The target is an HU family DNA-binding protein from Prevotellaceae.

Target sequence: MITKADIVDDIFIMQENGQKGSLTKKEIASVVDGMLQAIRHQVAIGNAVQFREYFTISPVLKKAKTAYDFKNGTTITMPRRPGVKIKASKGFEDYIKHIYESDI

Starting binder sequence: GPSRPLTPDDEAVLEGMTAFSFEYVELMDELDDQPEPDDEARAAIETLLRIGEELFTKLDRIARDIPEFRPQRDQARAMIDELRRRQ

The two are predicted to dock like this:
């Protein structure tokens, strides 16, 4: 499983090494953390966040539902509750297909 | 016949079945938004079925010992059977 730290390492490698103005891993980690926090905050306050060619992260409101209390033999109302939906863009899916067809 | 008091183990089974019912409702809601379940949804159904059947075995014993829990056994069976229909 690939972690956030692994992604930071990959970003570090993808920049052209040794060029003036290259970011350190610590600087990259700080930017990555800041991006994730900003996305989380925007979704939490009700905004969809779109990264064209990658994905969109959207808030959703899950419907009220009825579960069952097995101890008491009665129903439990699950209230309307916040949720999150992530949807891949066409560009994201096309890139995955391209890599799959090239390497497998 | 005479019923027995619930044990702590029985209470844990009943609480586990209640938690199962919450996961069941969430999964059914997700499945209703997908006309054809993908591989991830199929894996979720299979996992929840395994958990449900394990808990059902214990709930069935409770219902045999304490007839007042037979309606709960019937409810659990219906939920598990519906999961199988969606598989």
């Amino acid at each position: 499983m690939i972690t956030k730290a692994d992604i930071v390492d990959d970003i570090f490698i993808m920049q052209e090494n040794g060029q003036k103005g290259s970011l350190t891993k610590k600087e990259i980690a700080s930017v990555v953390d800041g991006m994730l926090q900003a996305i989380r905050h925007q979704v939490a306050i009700g905004n969809a966040v779109q990264f064209r060619e990658y994905f969109t992260i959207s808030p959703v409101l899950k419907k009220a539902k009825t579960a069952y209390d097995f101890k008491n033999g009665t129903t439990i109302t699950m209230p309307r509750r916040p949720g999150v939906k992530i949807k891949a863009s066409k560009g994201f899916e096309d890139y995955i297909k391209h890599i799959y067809e090239s390497d497998i | 016949g005479p019923s027995r008091p619930l044990t702590p183990d029985d209470e844990a089974v009943l609480e586990g079945m209640t938690a199962f019912s919450f996961e069941y409702v969430e999964l059914m809601d997700e499945l209703d938004d997908q006309p054809e379940p993908d591989d991830e949804a199929r894996a979720a159904i299979e996992t929840l079925l395994r958990i449900g059947e394990e808990l059902f075995t214990k709930l069935d014993r409770i219902a045999r010992d304490i007839p007042e829990f037979r309606p709960q056994r019937d409810q659990a069976r219906a939920m598990i059977d519906e999961l199988r229909r969606r598989q």

All structures here are computed, and the effects on binding estimated from them have not been tested by experiment.

What happens when the starting binder, the first template, takes alanine in place of Met17, tyrosine in place of Phe22, aspartate in place of Glu26 and tyrosine in place of Ala76? Met17 and Ala76 touch target Phe70, Phe22 rests on target Ala67, Ile76 and Met78, and Glu26 forms salt bridges with target Lys62 and Arg81.

The variant is predicted to bind more weakly. It cannot be placed reliably on the target, so its contacts are unknown and no single edit can be blamed.

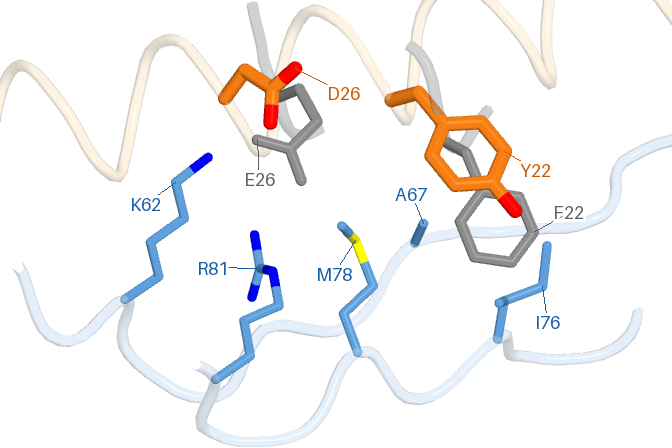
Tyrosine in place of Phe22 and aspartate in place of Glu26 near target Lys62, Met78 and Arg81, with old side chains gray, new ones orange and target residues blue. Dashes in these pictures mark polar contacts in a single prediction; the discussion ignores those that don't recur across predictions.

How does the binder fare with tryptophan in place of Thr18, valine in place of Glu26, arginine in place of Asp29 and methionine in place of Leu59? Thr18 hydrogen-bonds to the backbone of target Phe70, a residue Leu59 also touches. The two acids pair with target Lys62, Lys65 and Arg81.

It is predicted to bind far more weakly, and its position is uncertain. Removing two negative charges and adding a positive one beside basic target residues is a plausible cause.

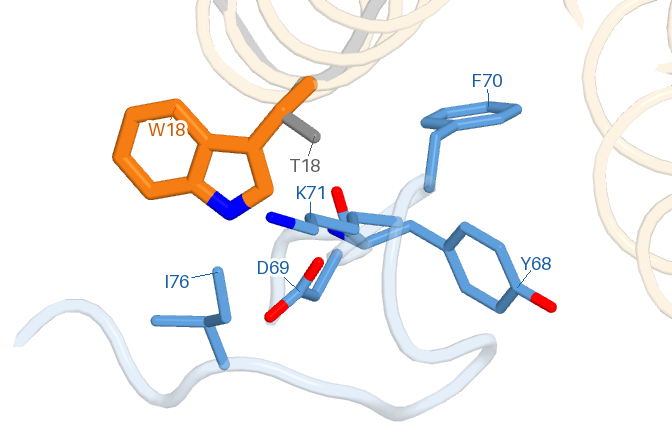
Tryptophan in place of Thr18, overlaid on the template's pose near target Tyr68, Asp69 and Phe70.

What follows from threonine in place of Glu26 and tyrosine in place of Gln72? Glu26 pairs with target Lys62 and Arg81, while Gln72 lies against target Tyr68, Phe70 and Gly73 and hydrogen-bonds to the Phe70 backbone.

This variant is predicted to bind more weakly. Thr26 makes no lasting contact, and Tyr72 leaves target Tyr68 and bonds to the backbone of target Gly73 instead. Binder Glu15 takes over from Glu11 in pairing with target Lys71, and Phe22 loses target Met78. The new contacts apparently fail to repay the losses.

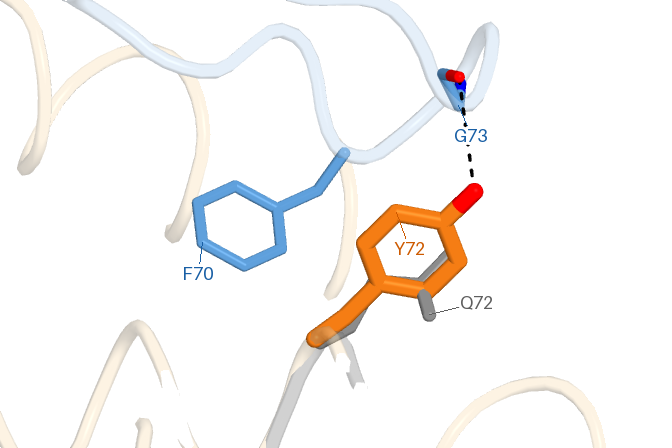
Tyrosine in place of Gln72 near target Phe70 and Gly73, with the template overlaid on the new pose.

Suppose the binder has glycine in place of Thr18, aspartate in place of both Phe22 and Glu26, and alanine in place of Val25. Thr18 bonds to the target backbone, Glu26 supplies salt bridges, and Phe22 and Val25 both cover target Ala67 and Met78. What is the effect?

The binder is predicted to bind far more weakly, with no dependable arrangement on the target. A charge facing a nonpolar patch is probably costly, and glycine may also loosen the first helix.

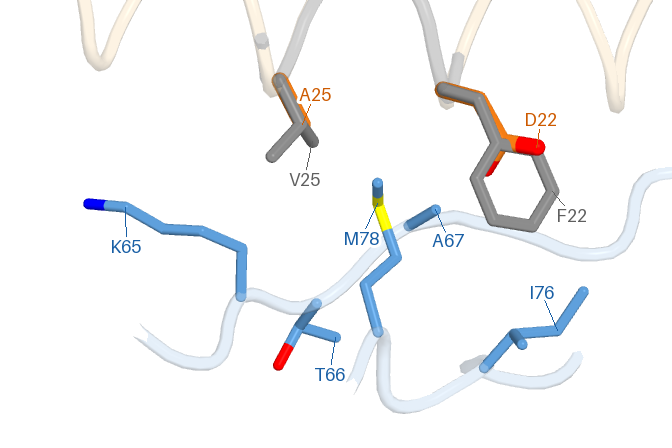
Aspartate in place of Phe22 and alanine in place of Val25, overlaid on the template's pose near target Ala67, Ile76 and Met78.

What about tryptophan in place of both Met17, which touches target Phe70, and Phe22, which sits against target Ala67, Ile76 and Met78?

With these edits the binder is predicted to bind more weakly. Its placement is too uncertain to reveal contacts. Both positions stay hydrophobic, so the size or shape of one or both rings may be the difficulty.

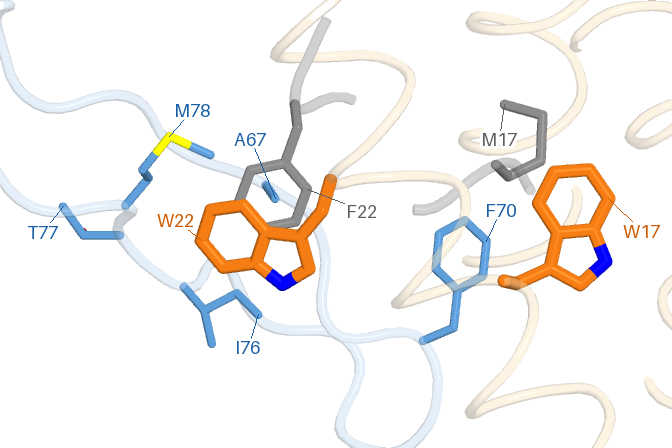
Tryptophan in place of Met17 and Phe22, near target Phe70, Ile76 and Met78.

Which way does binding move with aspartate in place of Glu11 and histidine in place of Gln75? Glu11, in the first helix, forms a salt bridge with target Lys71, and Gln75, in the third, touches target Tyr68 and Phe70.

The variant is predicted to bind more tightly and becomes the template. Asp11 keeps the salt bridge, and His75 rests on target Tyr68 alone. A ring may suit that aromatic neighbor, but the contacts do not clearly explain the gain.

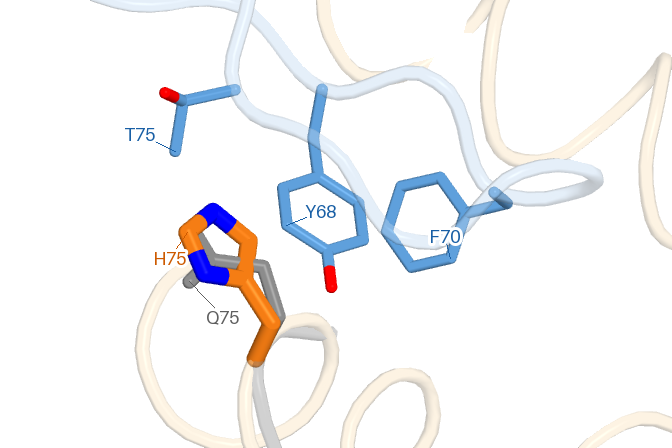
Histidine in place of Gln75 near target Tyr68 and Phe70, with the previous template overlaid on the new pose.

What comes of isoleucine in place of Val25 and threonine in place of Asp29? Val25 fits against target Lys65, Ala67 and Met78. A helical turn away, Asp29 touches target Lys62 and pairs with target Lys65 and Arg81.

The result is predicted to bind far more weakly and cannot be positioned with confidence. Losing the acid among positive charges is a likely cause, though isoleucine's extra carbon could also crowd the site.

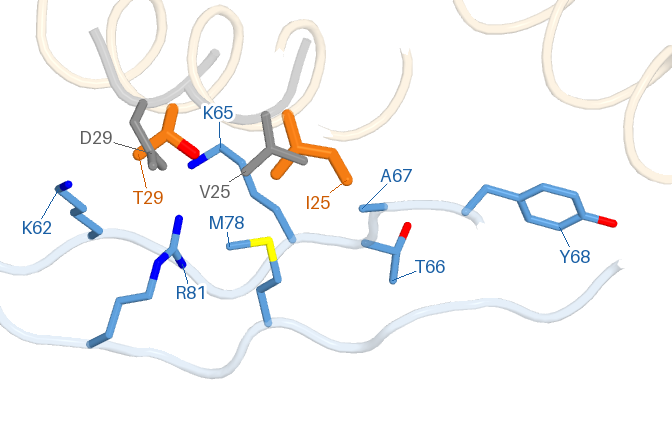
Isoleucine in place of Val25 and threonine in place of Asp29, overlaid on the template's pose near target Lys65, Met78 and Arg81.

How does the template respond to leucine in place of Met17 and isoleucine in place of Asp33? Met17 lies against target Phe70, while Asp33, near the end of the first helix, only grazes target Lys85.

This variant is predicted to bind more tightly, and both edits are carried forward. Leu17 still meets target Phe70, and Ile33 now nestles against target Val60 and Lys85. Covering the valine and the lysine's hydrocarbon stem plausibly helps, although the two edits' shares cannot be separated.

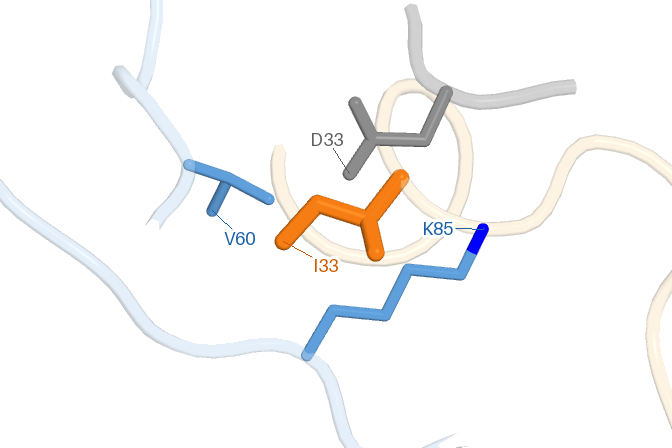
Isoleucine in place of Asp33, near target Val60 and Lys85.

What do histidine in place of Leu14 and lysine in place of Thr18 do? Leu14 contacts target Phe70 and Lys71, and Thr18 hydrogen-bonds to the Phe70 backbone.

They give a binder predicted to bind far more weakly. His14 keeps the same neighbors, Lys18 trades the hydrogen bond for a salt bridge with target Asp69, and His75 reaches target Phe70. A flexible charge pair may be a poor substitute for a short bond to the backbone, and histidine offers a more polar surface than leucine.

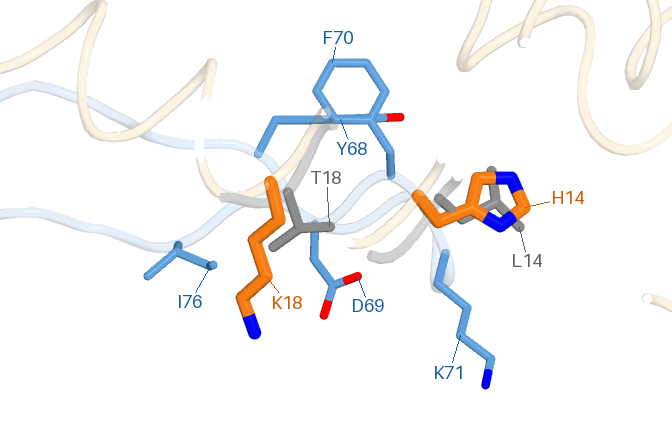
Histidine in place of Leu14 and lysine in place of Thr18, near target Asp69, Phe70 and Lys71.

Consider tyrosine in place of each of Asp11, Leu14 and Val25, with methionine in place of Ala76. In this template Asp11 just brushes target Lys71, Leu14 and Ala76 touch target Phe70, and Val25 meets target Lys65, Ala67 and Met78. How does the variant compare?

It is predicted to bind far more weakly, and no trustworthy complex emerges. Every edit adds bulk, which suggests crowding where the surfaces already meet closely.

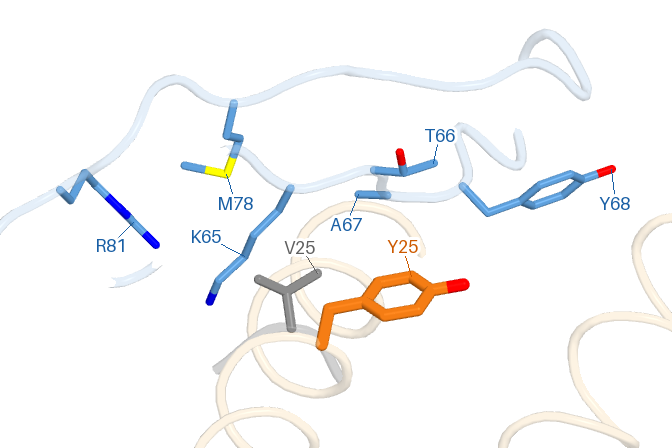
Tyrosine in place of Val25, near target Lys65, Ala67 and Met78.

What is the effect of aspartate in place of Pro35 and tyrosine in place of Phe69? Pro35 lies in a loop without a steady partner, and Phe69, in the third helix, skims target Phe70 and Lys71.

The variant is predicted to bind about as tightly as the template, and neither edit is kept. Asp35 only just reaches target Lys85, and Tyr69 stays as marginal as the phenylalanine. Such light contacts probably contribute little.

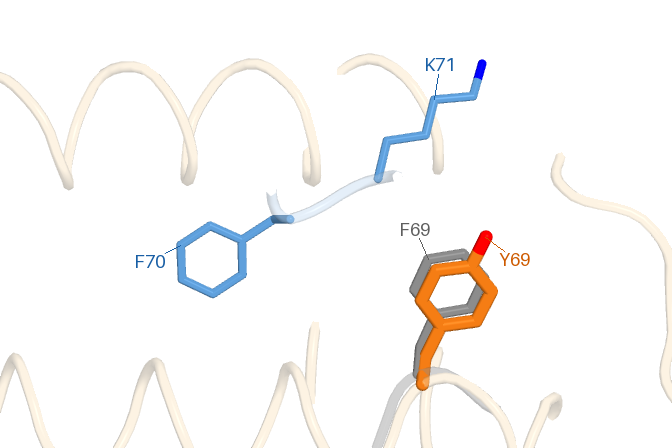
Tyrosine in place of Phe69, near target Phe70 and Lys71.

What if the first helix carries methionine in place of Thr18 and isoleucine in place of Ser21? Thr18 hydrogen-bonds to the backbone of target Phe70, while Ser21 sits against target Ala67 and Tyr68 and bonds to the latter's backbone.

The binder is then predicted to bind far more weakly, with its placement unresolved. Neither new side chain has a hydroxyl and both are larger, so they may remove the bonds and hold the helix away from the target.

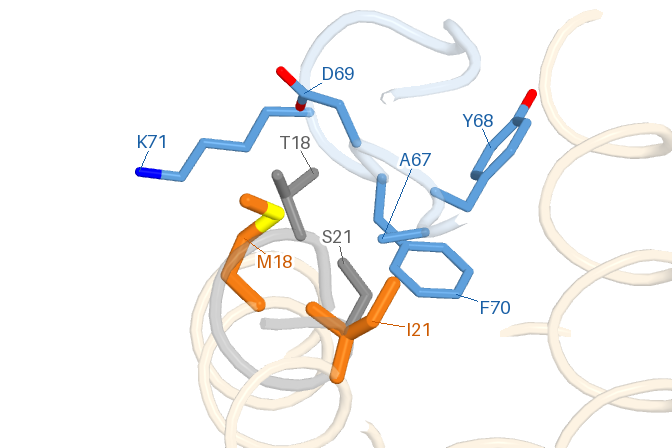
Methionine in place of Thr18 and isoleucine in place of Ser21, near target Ala67, Tyr68 and Phe70.

How does a variant fare with alanine in place of Glu23, aspartate in place of Pro35, leucine in place of Ala41 and asparagine in place of Leu48? None of the old residues is in steady contact with the target.

It is predicted to bind more tightly, and all four edits enter the template. Asp35 forms salt bridges with target Lys85 and Lys87, and Ile33 gains target Lys62. The bridges are an appealing explanation, yet the same aspartate brings no gain alongside Tyr69. The other three edits, still without steady target contacts, may help position the loop.

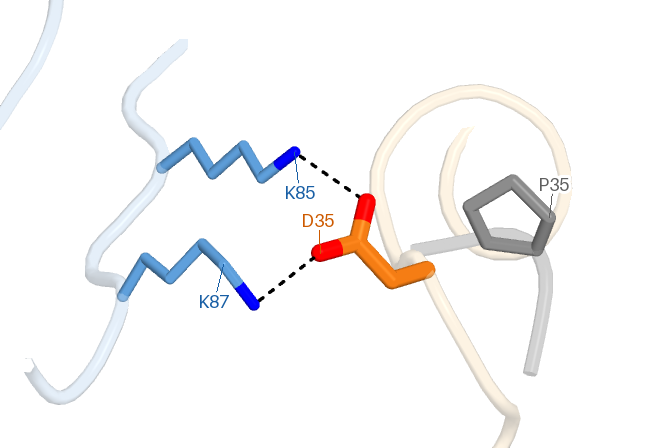
Aspartate in place of Pro35 near target Lys85 and Lys87, with the previous template overlaid on the new pose.

What results from valine in place of Asp29, glutamine in place of Asp32, tryptophan in place of Phe69 and valine in place of Gln72? Both acids pair with target Lys65, and Asp29 also with target Arg81. Phe69 lightly touches target Phe70 and Lys71, and Gln72 bonds to the Phe70 backbone.

This combination is predicted to bind far more weakly. Its contacts cannot be read reliably, but it removes two charges and a hydrogen-bonding amide, probably loosening separate parts of the interface at once.

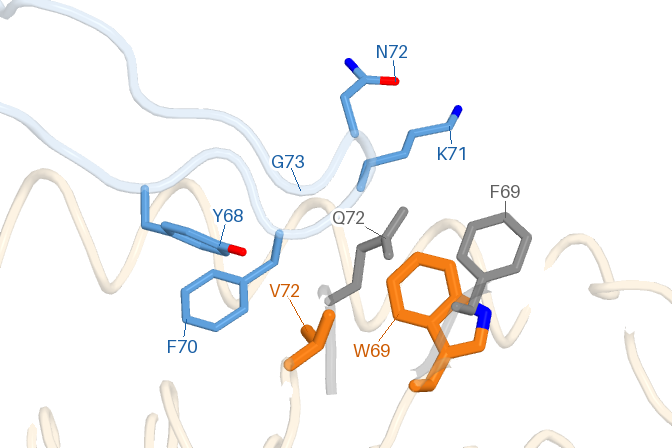
Valine in place of Gln72 and tryptophan in place of Phe69, near target Tyr68, Phe70 and Lys71.

Take phenylalanine in place of Leu14, which touches target Phe70 and Lys71, and alanine in place of Val25, which touches target Lys65, Ala67 and Met78. What is expected?

The variant is predicted to bind more weakly. Phe14 keeps leucine's partners, but Ala25 no longer reaches target Ala67, and Gln72 slips off target Tyr68. Alanine may leave a gap that valine fills, though the larger ring at position 14 could contribute too.

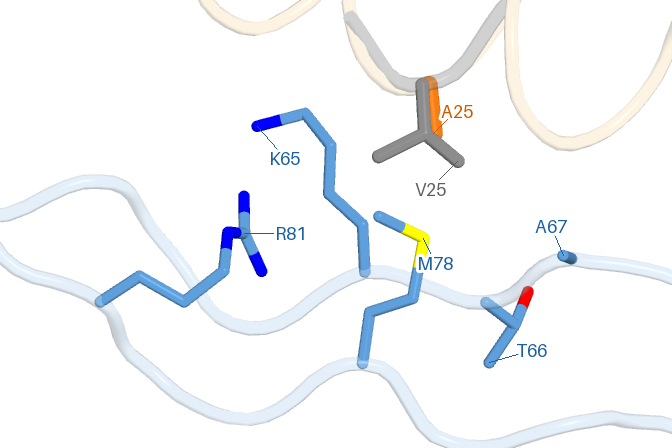
Alanine in place of Val25, near target Lys65, Ala67 and Met78.

How does leucine in place of both Phe22 and Ala76 affect the binder? Phe22 spans target Ala67, Ile76 and Met78, and Ala76 abuts target Phe70.

The edited binder is predicted to bind far more weakly. Leu22 retains only target Met78, while Leu76 still touches target Phe70. Ser21 shifts from target Ala67 to target Phe70, and Glu15 replaces Asp11 as the partner of target Lys71. Leucine seems unable to cover the ring's whole patch, and bulk at binder position 76 may disturb the fit.

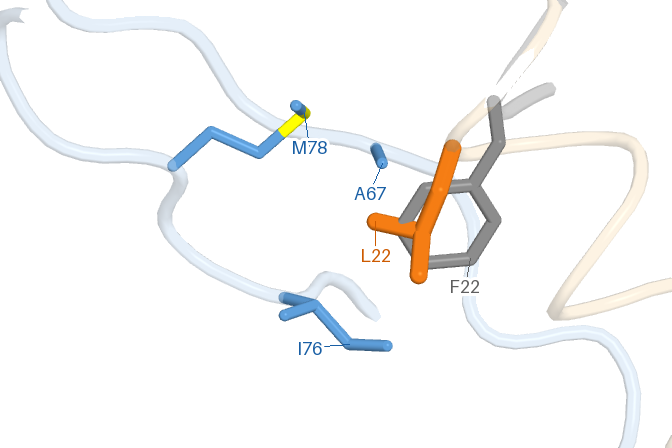
Leucine in place of Phe22, near target Ala67, Ile76 and Met78.

What happens when two starting residues return, with glutamate in place of Asp11 and glutamine in place of His75? Asp11 pairs with target Lys71, and His75 rests on target Tyr68.

Predicted binding is essentially unchanged, and the template stays. Glu11 holds the salt bridge, Gln75 touches target Tyr68 and Phe70, and Gln72 loses that tyrosine. The earlier advantage of Asp11 with His75 appears to depend on the rest of the binder.

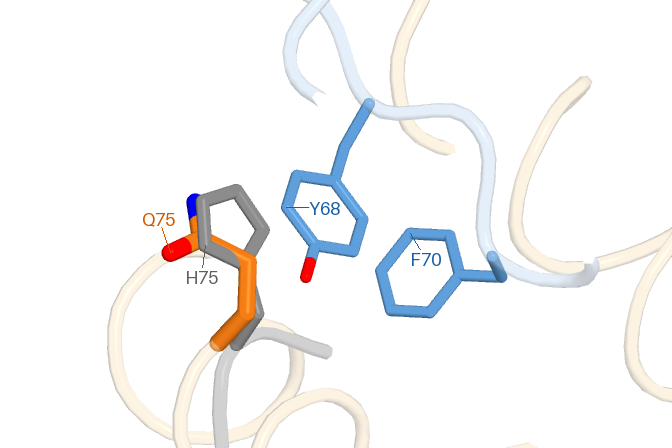
Glutamine in place of His75, near target Tyr68 and Phe70.

What follows from methionine in place of Leu17, aspartate in place of Ile33, asparagine in place of Gln72 and glutamate in place of His75? Leu17 touches target Phe70, Ile33 covers target Val60, Lys62 and Lys85, Gln72 meets target Tyr68, Phe70 and Gly73, and His75 meets target Tyr68.

The variant is predicted to bind more weakly. Met17 and Glu75 both touch target Phe70, which binder Met79 leaves for target Ala67. Asn72 keeps the backbone hydrogen bond but packs only against target Tyr68. Asp33 exchanges its packing for a backbone hydrogen bond with target Lys85, and Asp35 loses its salt bridges. Reduced packing and lost charge pairs probably share the blame.

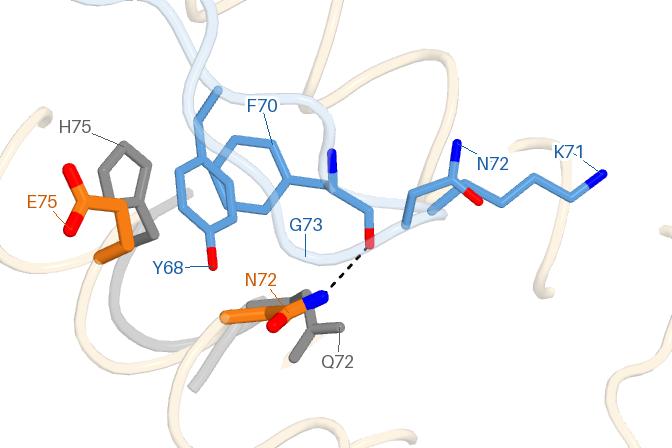
Asparagine in place of Gln72 and glutamate in place of His75, near target Tyr68, Phe70 and Gly73.

The best design overall carries Asp11, Leu17, Ala23, Ile33, Asp35, Leu41, Asn48 and His75. It is predicted to bind far more tightly than the starting binder, with moderate confidence in the modeled interface.

Its sequence: GPSRPLTPDDDAVLEGLTAFSFAYVELMDELDIQDEPDDELRAAIETNLRIGEELFTKLDRIARDIPEFRPQRDHARAMIDELRRRQ

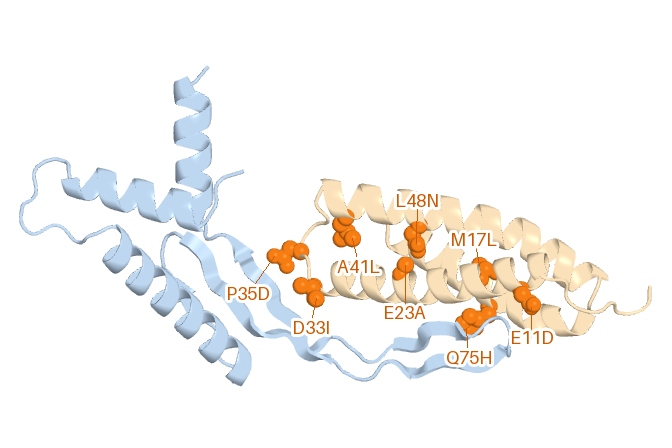
The final complex, with the target pale blue, the binder pale orange and side chains that differ from the start as orange spheres.

The predictions favor a binder that surrounds target Phe70 with nonpolar side chains, here Leu14, Leu17, Leu59, Met79 and a small Ala76. Beside them, the short hydroxyl side chains of Thr18 and Ser21 and the amide of Gln72 bond to the backbone of target Tyr68 and Phe70. A phenyl ring at binder position 22 and a compact valine at 25 cover target Ala67 and Met78.

Farther along, they favor acids at binder positions 29, 32 and 35, facing target Lys65, Arg81, Lys85 and Lys87, with a hydrophobic residue at 33 to reach target Val60. Positions 11 and 75 look more forgiving, accepting either acid at 11 and histidine or glutamine at 75.

Because the edits come in groups, the cautions for single positions are inferences. Predicted binding is weaker in variants that remove the hydroxyls at 18 or 21, replace Leu14, Phe22, Val25 or Gln72, enlarge Ala76, or take the charge from Asp29. Variants that replace Glu26 also fare worse, although it is not among the final design's contacts.